The binder covers a largely helical stretch of a DUF4129 domain-containing protein from Actinomycetes. Alanines, leucines and a phenylalanine make up a nonpolar patch there, with a glutamate at one side and an arginine at the other. All structures and outcomes described here are computed, and none has been measured.

Target sequence: METVDRLLAGTVTDAGGLWPRATAWILRIALEQLVDELWARVAPELMRCPMRAQLLALRAFTGPFTAARIATLWSALSHATHHHDYELAPGATELRRWREETAAIAADLSAVR

Starting binder, a 92-residue minibinder: SLKKDIDNVLDLVLKSSNSLFRKYAKKLKENVDDAEEQIEILVIFGKASPEFKEFIYKEGAKLISPEILEVMKKFMTPEEFEEFKKGLAKNN

Structure prediction before any mutation:
């Protein structure tokens, strides 16, 4: 997360760079790692599944609200890492919101037994 | 009903000697109200765990009703579904 904070601090000064997609990509990796860490504690066999199946199975462990938040965030981060000519990169406010949501999810997942 | 049928399966899993399988059933009962959603997640558990799938074949084959099968078909490829049916048939 320190790497994300540094990228966000620099986003205003680098108008033409790939900072937003790199930040989204790092956040997606962090989110996936949080989910893998959950599985290592509660259901190691689920680490074998594709990420979309893992996201669906989260409903059993976190309940539907937290699972939907994680799936929605993962989808937004995945979309943001795939640049298309017609699409704007995510702005600093959106990236900061995603970073905060990733941190909140980390706290929620640490409580799941 | 589908709900009753899946509840019978979950009750069987709760009696497993495997503590992880008991956790699967407990978590589904606690956090997932919808019967089709429970079946979707059970299919995922079976794909993730050959041991869980084998438990279902050996202990639960007679509890997998036609109604459960129709829902499972939605969450499997045709090849996966046919293989699952063969596994159930070996244990009737």

The binder's second helix lays Tyr24, Lys27, Leu28 and Asn31 around target Ala60 and Phe61. Its third helix sets Ile41, Ile44, Phe45 and Ala48 along the nonpolar patch, while Glu37 and Glu40 form salt bridges with target Arg59. Binder Tyr24 and Ser49 both hydrogen-bond to target Glu45. Every mutation is in the binder, and each trial is compared with the working design, the best one so far.

The first trial combines Glu40Gln and Phe45Tyr, both in the third helix, and is predicted to bind far worse. The salt bridge to target Arg59 becomes a hydrogen bond. The ring at position 45, formerly against target Leu46 and Phe61, now meets Glu45 and Leu46, and binder Tyr24 and Ser49 lose their hydrogen bonds to that glutamate. The lost charge, a hydroxyl in nonpolar surroundings, or both could be responsible.

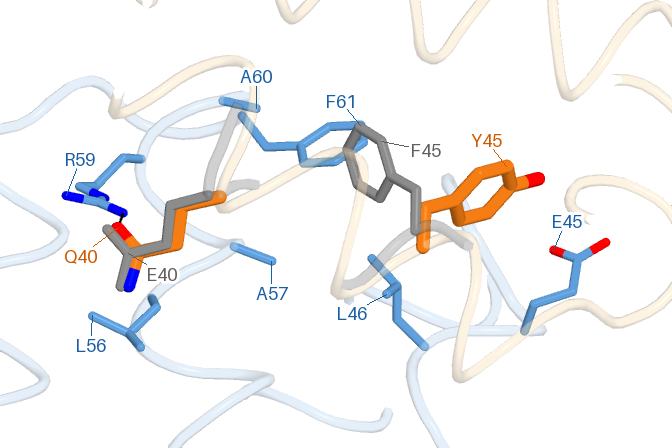
Glu40Gln and Phe45Tyr near target Glu45, Leu46, Arg59 and Phe61, with old side chains in gray, new ones in orange and target residues in blue. Here and below, any dashes link polar atoms that lie close in one sampled model; the text counts only contacts that most of the models share.

Pro50Asp, in the fourth helix, ranks worse. The proline only grazes target Arg48, and the aspartate makes no lasting contact, despite its complementary charge. So small a change in contacts explains little, though proline's rigidity may help shape this part of the binder.

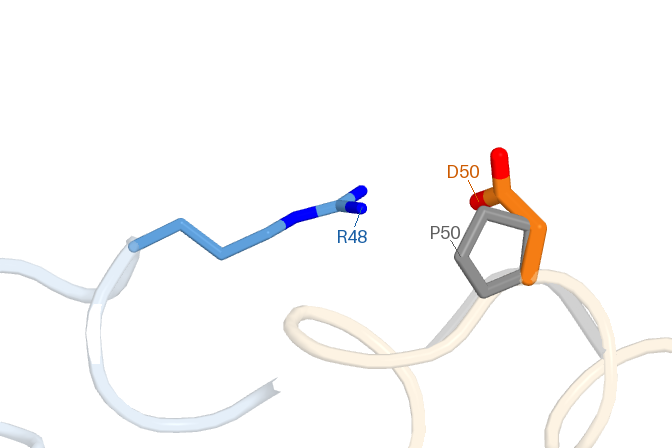
Pro50Asp beside target Arg48.

Lys27Glu is predicted to weaken binding greatly. The lysine lies against target Ala60 and Phe61, where its long hydrocarbon stem can cover nonpolar surface. Glutamate shortens that stem and reverses the charge, and the binder can no longer be placed reliably on the target.

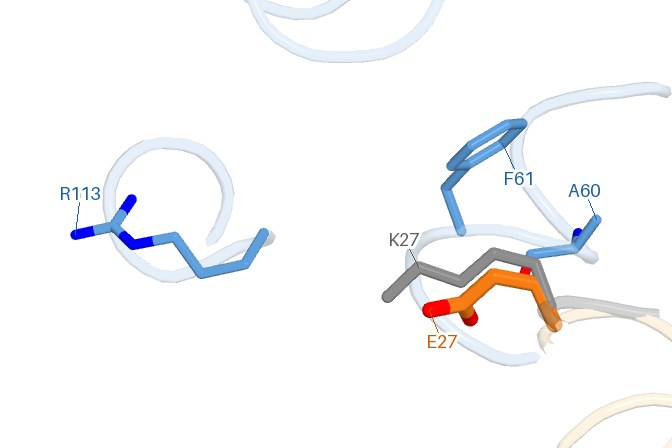
Lys27Glu laid onto the earlier design's pose, with target Ala60, Phe61 and Arg113.

With Ser49Val, in the loop after the third helix, the design comes out far behind in the prediction. Serine touches target Glu45 and hydrogen-bonds to it. Valine has no hydroxyl and adds a branch, either of which may explain why the model finds no dependable binding position.

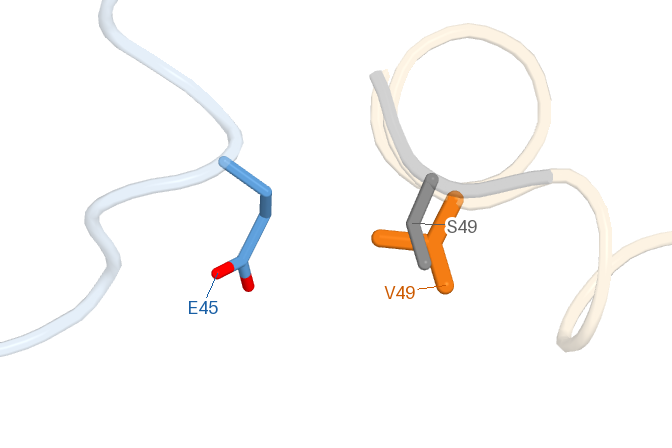
Ser49Val beside target Glu45.

The next trial pairs Glu40Lys with Glu51Asp and ranks much worse. A positive charge replaces a salt-bridge partner of target Arg59, while position 51, in the fourth helix, stays acidic where the original sits near target Glu45. The complex becomes uncertain. Repulsion from the arginine is plausible, but neither mutation is tested alone.

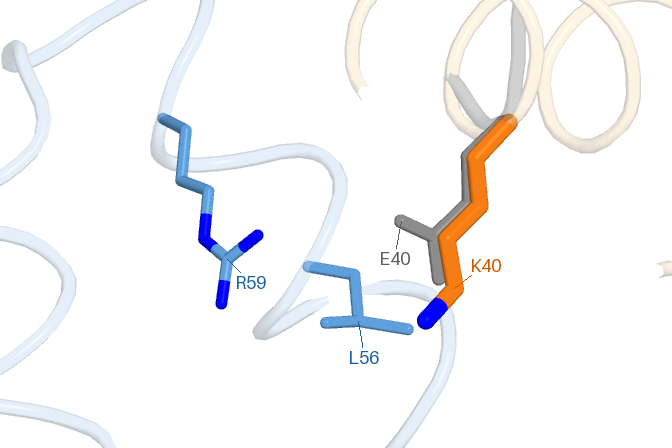
Glu40Lys with target Leu56 and Arg59.

Leu20Asn together with Ser49Tyr is predicted to be very damaging. The leucine, in the second helix, only brushes target Val42, Ala43 and Glu45. Tyrosine keeps a hydroxyl at position 49 but carries it much farther out than serine, probably a poor fit for the same bond to Glu45. With no trustworthy arrangement to inspect, the two effects cannot be separated.

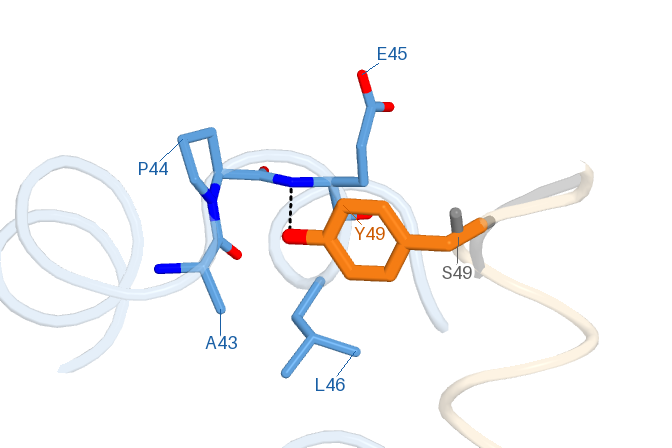
Ser49Tyr with target Ala43, Pro44, Glu45 and Leu46.

Glu37Lys is predicted to bind far worse, with no well-defined placement. The glutamate both rests against target Arg59 and pairs with its charge. Lysine presumably turns that attraction into repulsion, and as a lone mutation it gives direct evidence that this position matters.

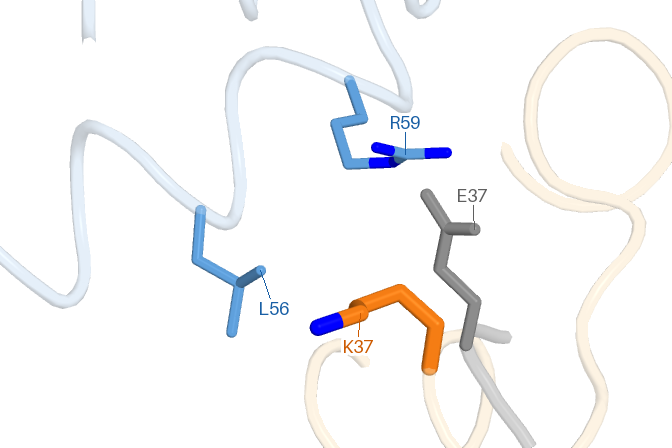
Glu37Lys with target Leu56 and Arg59.

Making Tyr24Phe and Phe45Val together puts the design far behind in the prediction. The first removes the hydroxyl that bonds to target Glu45, and the second removes a ring that covers target Leu46 and Phe61. Valine could leave a hollow there, but the binder's position is unresolved and either change may contribute.

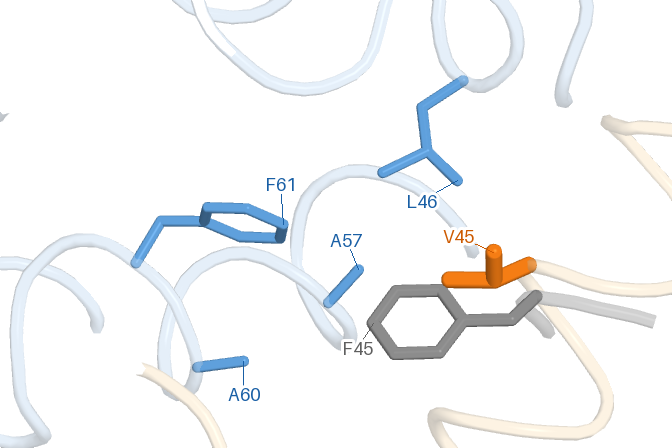
Phe45Val with target Leu46, Ala57, Ala60 and Phe61.

Asn31Gln ranks far worse. Asparagine hydrogen-bonds to the backbone of target Ala60 and fits against Ala60 and Gly63. Glutamine offers the same amide one carbon farther out, yet yields no convincing complex. A backbone partner has little freedom to move, so the amide's exact reach probably matters.

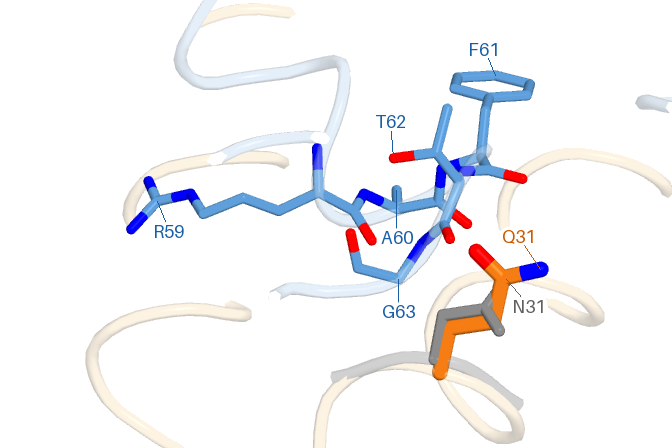
Asn31Gln laid onto the earlier design's pose, with target residues Arg59 through Gly63.

Lys27Gln is also predicted to weaken binding sharply, leaving the docking uncertain. Since glutamine is neutral, an unwelcome negative charge cannot be the whole explanation at this position. Lysine's length across target Ala60 and Phe61, its positive charge, or both seem to be needed.

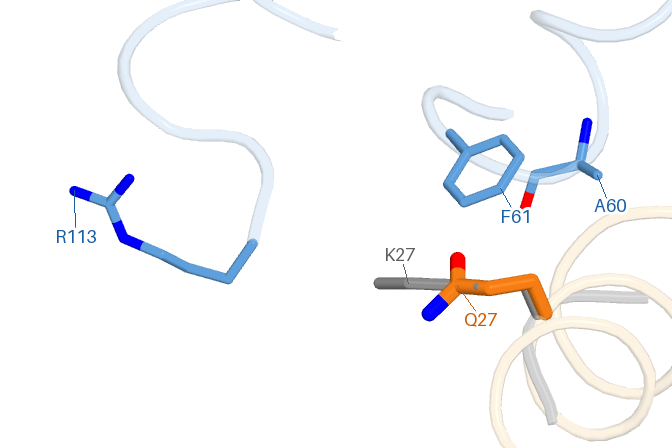
Lys27Gln with target Ala60, Phe61 and Arg113.

Val32Met with Ser49Thr comes out far behind in the prediction. Methionine, in the loop after the second helix, keeps valine's contacts with target Arg59 and Ala60. Threonine has a hydroxyl but hardly reaches target Glu45, and serine's hydrogen bond is gone. Binder Tyr24 also loses its hold on Glu45 and Phe61, and binder Glu37 no longer rests against Arg59, although binder Lys23 gains a bond to the backbone of target Val42. Position 49 may have no room for a branch, but the methionine could share the blame.

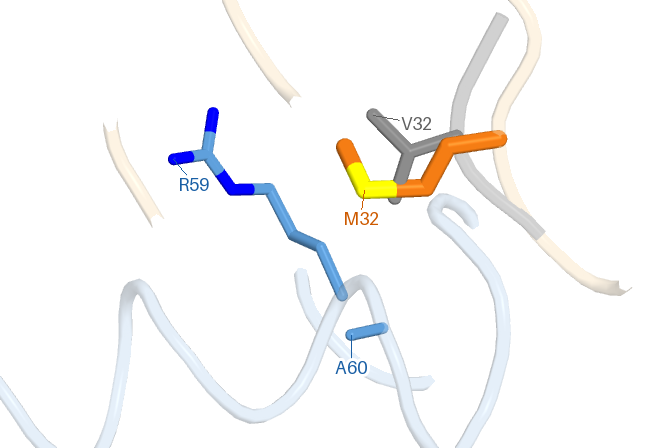
Val32Met with target Arg59 and Ala60.

For Lys27Ile the prediction is much worse binding. Isoleucine might seem suited to target Ala60 and Phe61, but no reliable complex emerges. Like glutamate and glutamine, it lacks both lysine's reach and its positive charge, so nonpolar character alone appears insufficient.

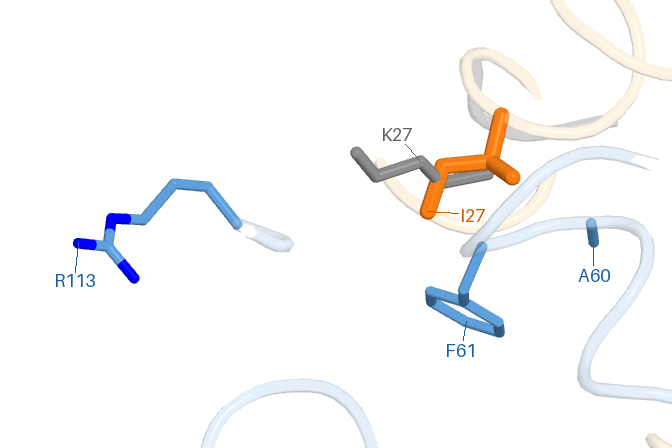
Lys27Ile laid onto the earlier design's pose, with target Ala60, Phe61 and Arg113.

Phe55Tyr, in the fourth helix, is predicted to bind better and joins the working design. Neither ring makes steady contact with the target. Elsewhere, binder Lys23 gains a hydrogen bond to the backbone of target Val42, and binder Tyr24 now touches target Leu46. The effect is probably indirect, and the contacts do not show how the added hydroxyl brings it about.

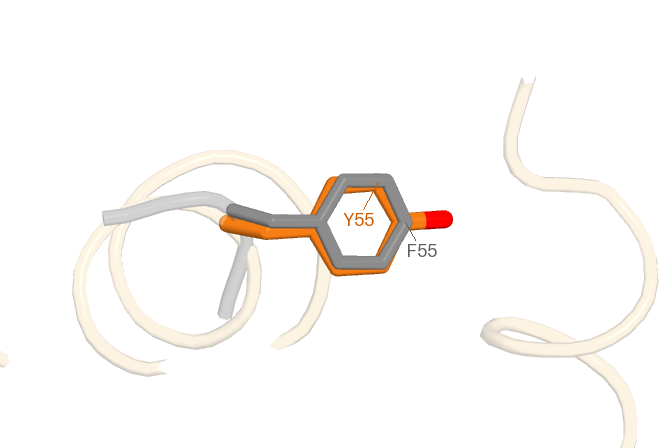
Phe55Tyr, with no target residue close enough to be drawn.

Ile44Gln ranks far below this new working design. The isoleucine sits against target Ala53 and Leu56, whose side chains offer an amide nothing to bond with. Putting a polar group into that greasy contact likely explains why the binder loses its defined position.

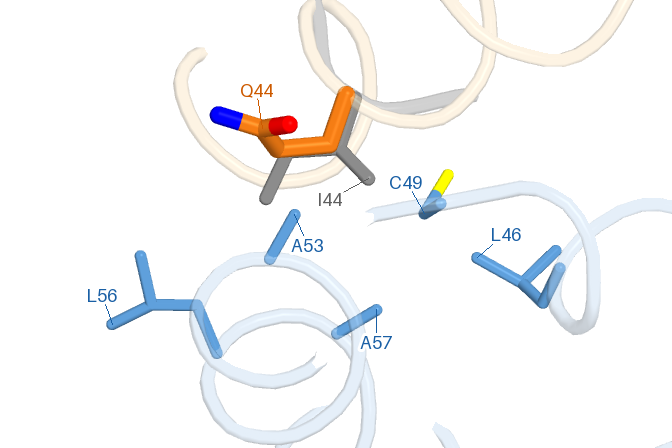
Ile44Gln laid onto the earlier design's pose, with target Leu46, Ala53, Leu56 and Ala57.

Asn31Ala and Ala48Met, made together, are predicted to be highly damaging. One removes the amide that bonds to the backbone of target Ala60. The other puts a long side chain where a methyl group lies close to target Leu46. A lost bond and crowding are both reasonable readings, though the modelled complex is too uncertain to decide.

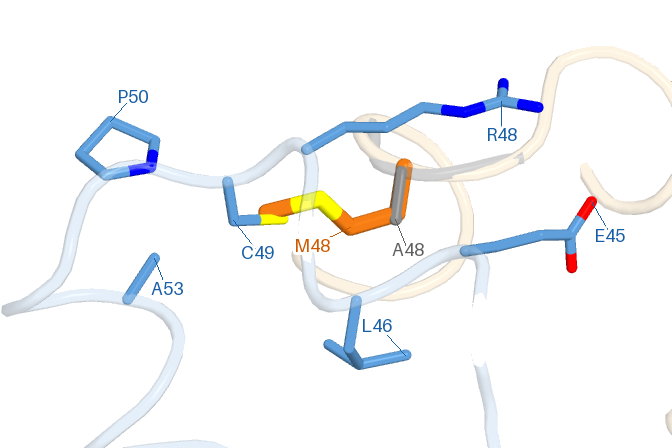
Ala48Met laid onto the earlier design's pose, with target Glu45, Leu46, Cys49 and Ala53.

Asn31Asp with Glu51Asp ranks much worse, again without a settled placement. Aspartate matches asparagine in size but cannot donate a hydrogen bond to a backbone carbonyl, which may be what target Ala60 requires. The shorter acid at position 51, near target Glu45, could also contribute.

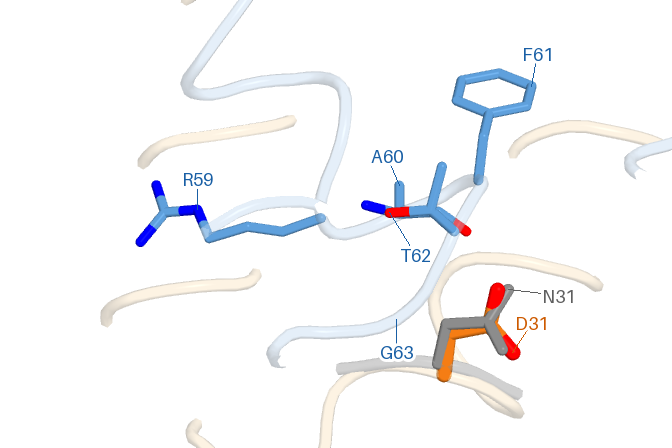
Asn31Asp laid onto the earlier design's pose, with target residues Arg59 through Gly63.

Leu20Tyr combined with Ala35Pro is predicted to strengthen binding, and both are carried forward alongside Phe55Tyr. Where leucine barely reached the target, tyrosine lies against its Val42 and Pro44. Binder Lys23 now rests on Val42 and moves its hydrogen bond to the backbone of target Arg113. Binder Tyr24 gains target Ala43 while giving up Leu46 and its bond to Glu45, so that bond appears dispensable here. Position 35 makes no steady target contact before or after, but proline may stabilize the beginning of the third helix. Either mutation could supply the gain.

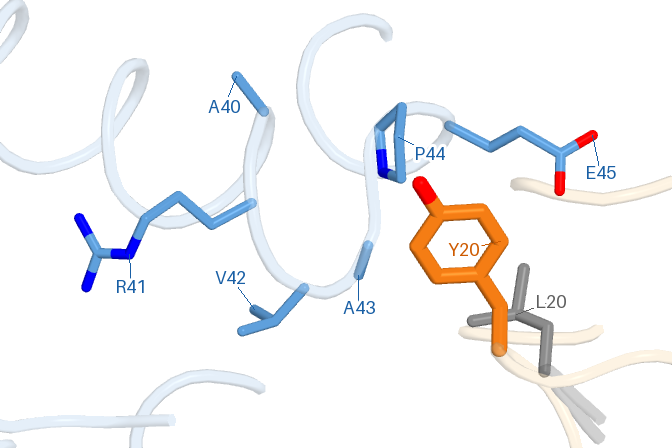
Leu20Tyr with target Val42, Ala43, Pro44 and Glu45.

Lys23Glu plus Ala48Tyr falls far behind in the prediction. Glutamate gives up the lysine that touches target Val42 and bonds to the backbone of Arg113, while tyrosine puts a large ring in alanine's place against target Leu46. No credible docking results. Crowding would fit the methionine trial too, but neither replacement of binder Ala48 is made alone.

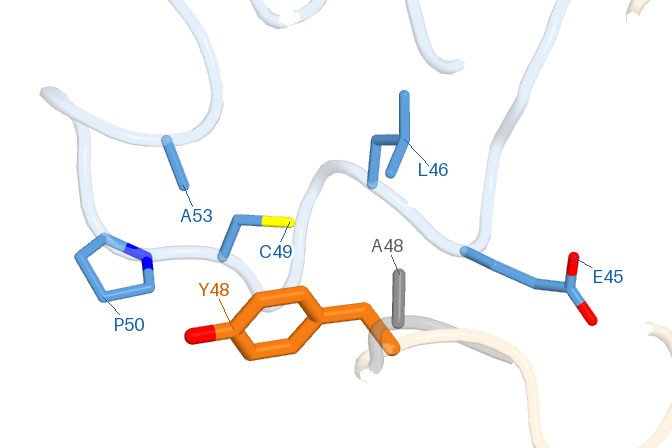
Ala48Tyr with target Glu45, Leu46, Cys49 and Ala53.

The best design overall carries Leu20Tyr, Ala35Pro and Phe55Tyr. It ranks better than the starting binder, and its interface is predicted with confidence.

Final binder: SLKKDIDNVLDLVLKSSNSYFRKYAKKLKENVDDPEEQIEILVIFGKASPEFKEYIYKEGAKLISPEILEVMKKFMTPEEFEEFKKGLAKNN

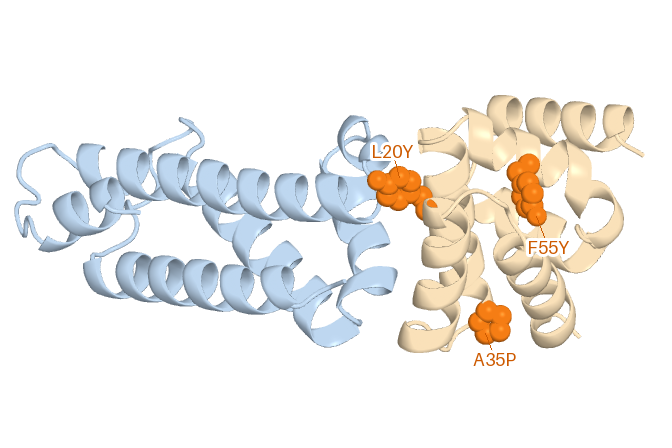
The whole final complex, with the target in pale blue, the binder in pale orange and the side chains that differ from the start as orange spheres.

For this target, the predictions favor a nonpolar center with precisely placed polar groups around it. Binder Leu28, Val32, Ile41, Ile44 and Phe45 cover the patch formed by target Leu46, Ala53, Leu56, Ala57, Ala60 and Phe61, with Tyr24 alongside. Single mutations support keeping a hydrophobic side chain at binder position 44, lysine at 27, an acid at 37 facing target Arg59, asparagine at 31 for the backbone of target Ala60, and serine at 49 for target Glu45. Paired mutations suggest, less firmly, glutamate at 40, phenylalanine at 45, a small residue at 48 and lysine at 23.

The predicted gains come from the edge of the interface and beyond it: tyrosine at binder position 20 against target Val42 and Pro44, together with proline at 35, and tyrosine at 55. The predictions argue against positive charges facing target Arg59, polar groups in the nonpolar center, replacing binder Pro50 with aspartate, and even modest changes in size at binder positions 31 and 49.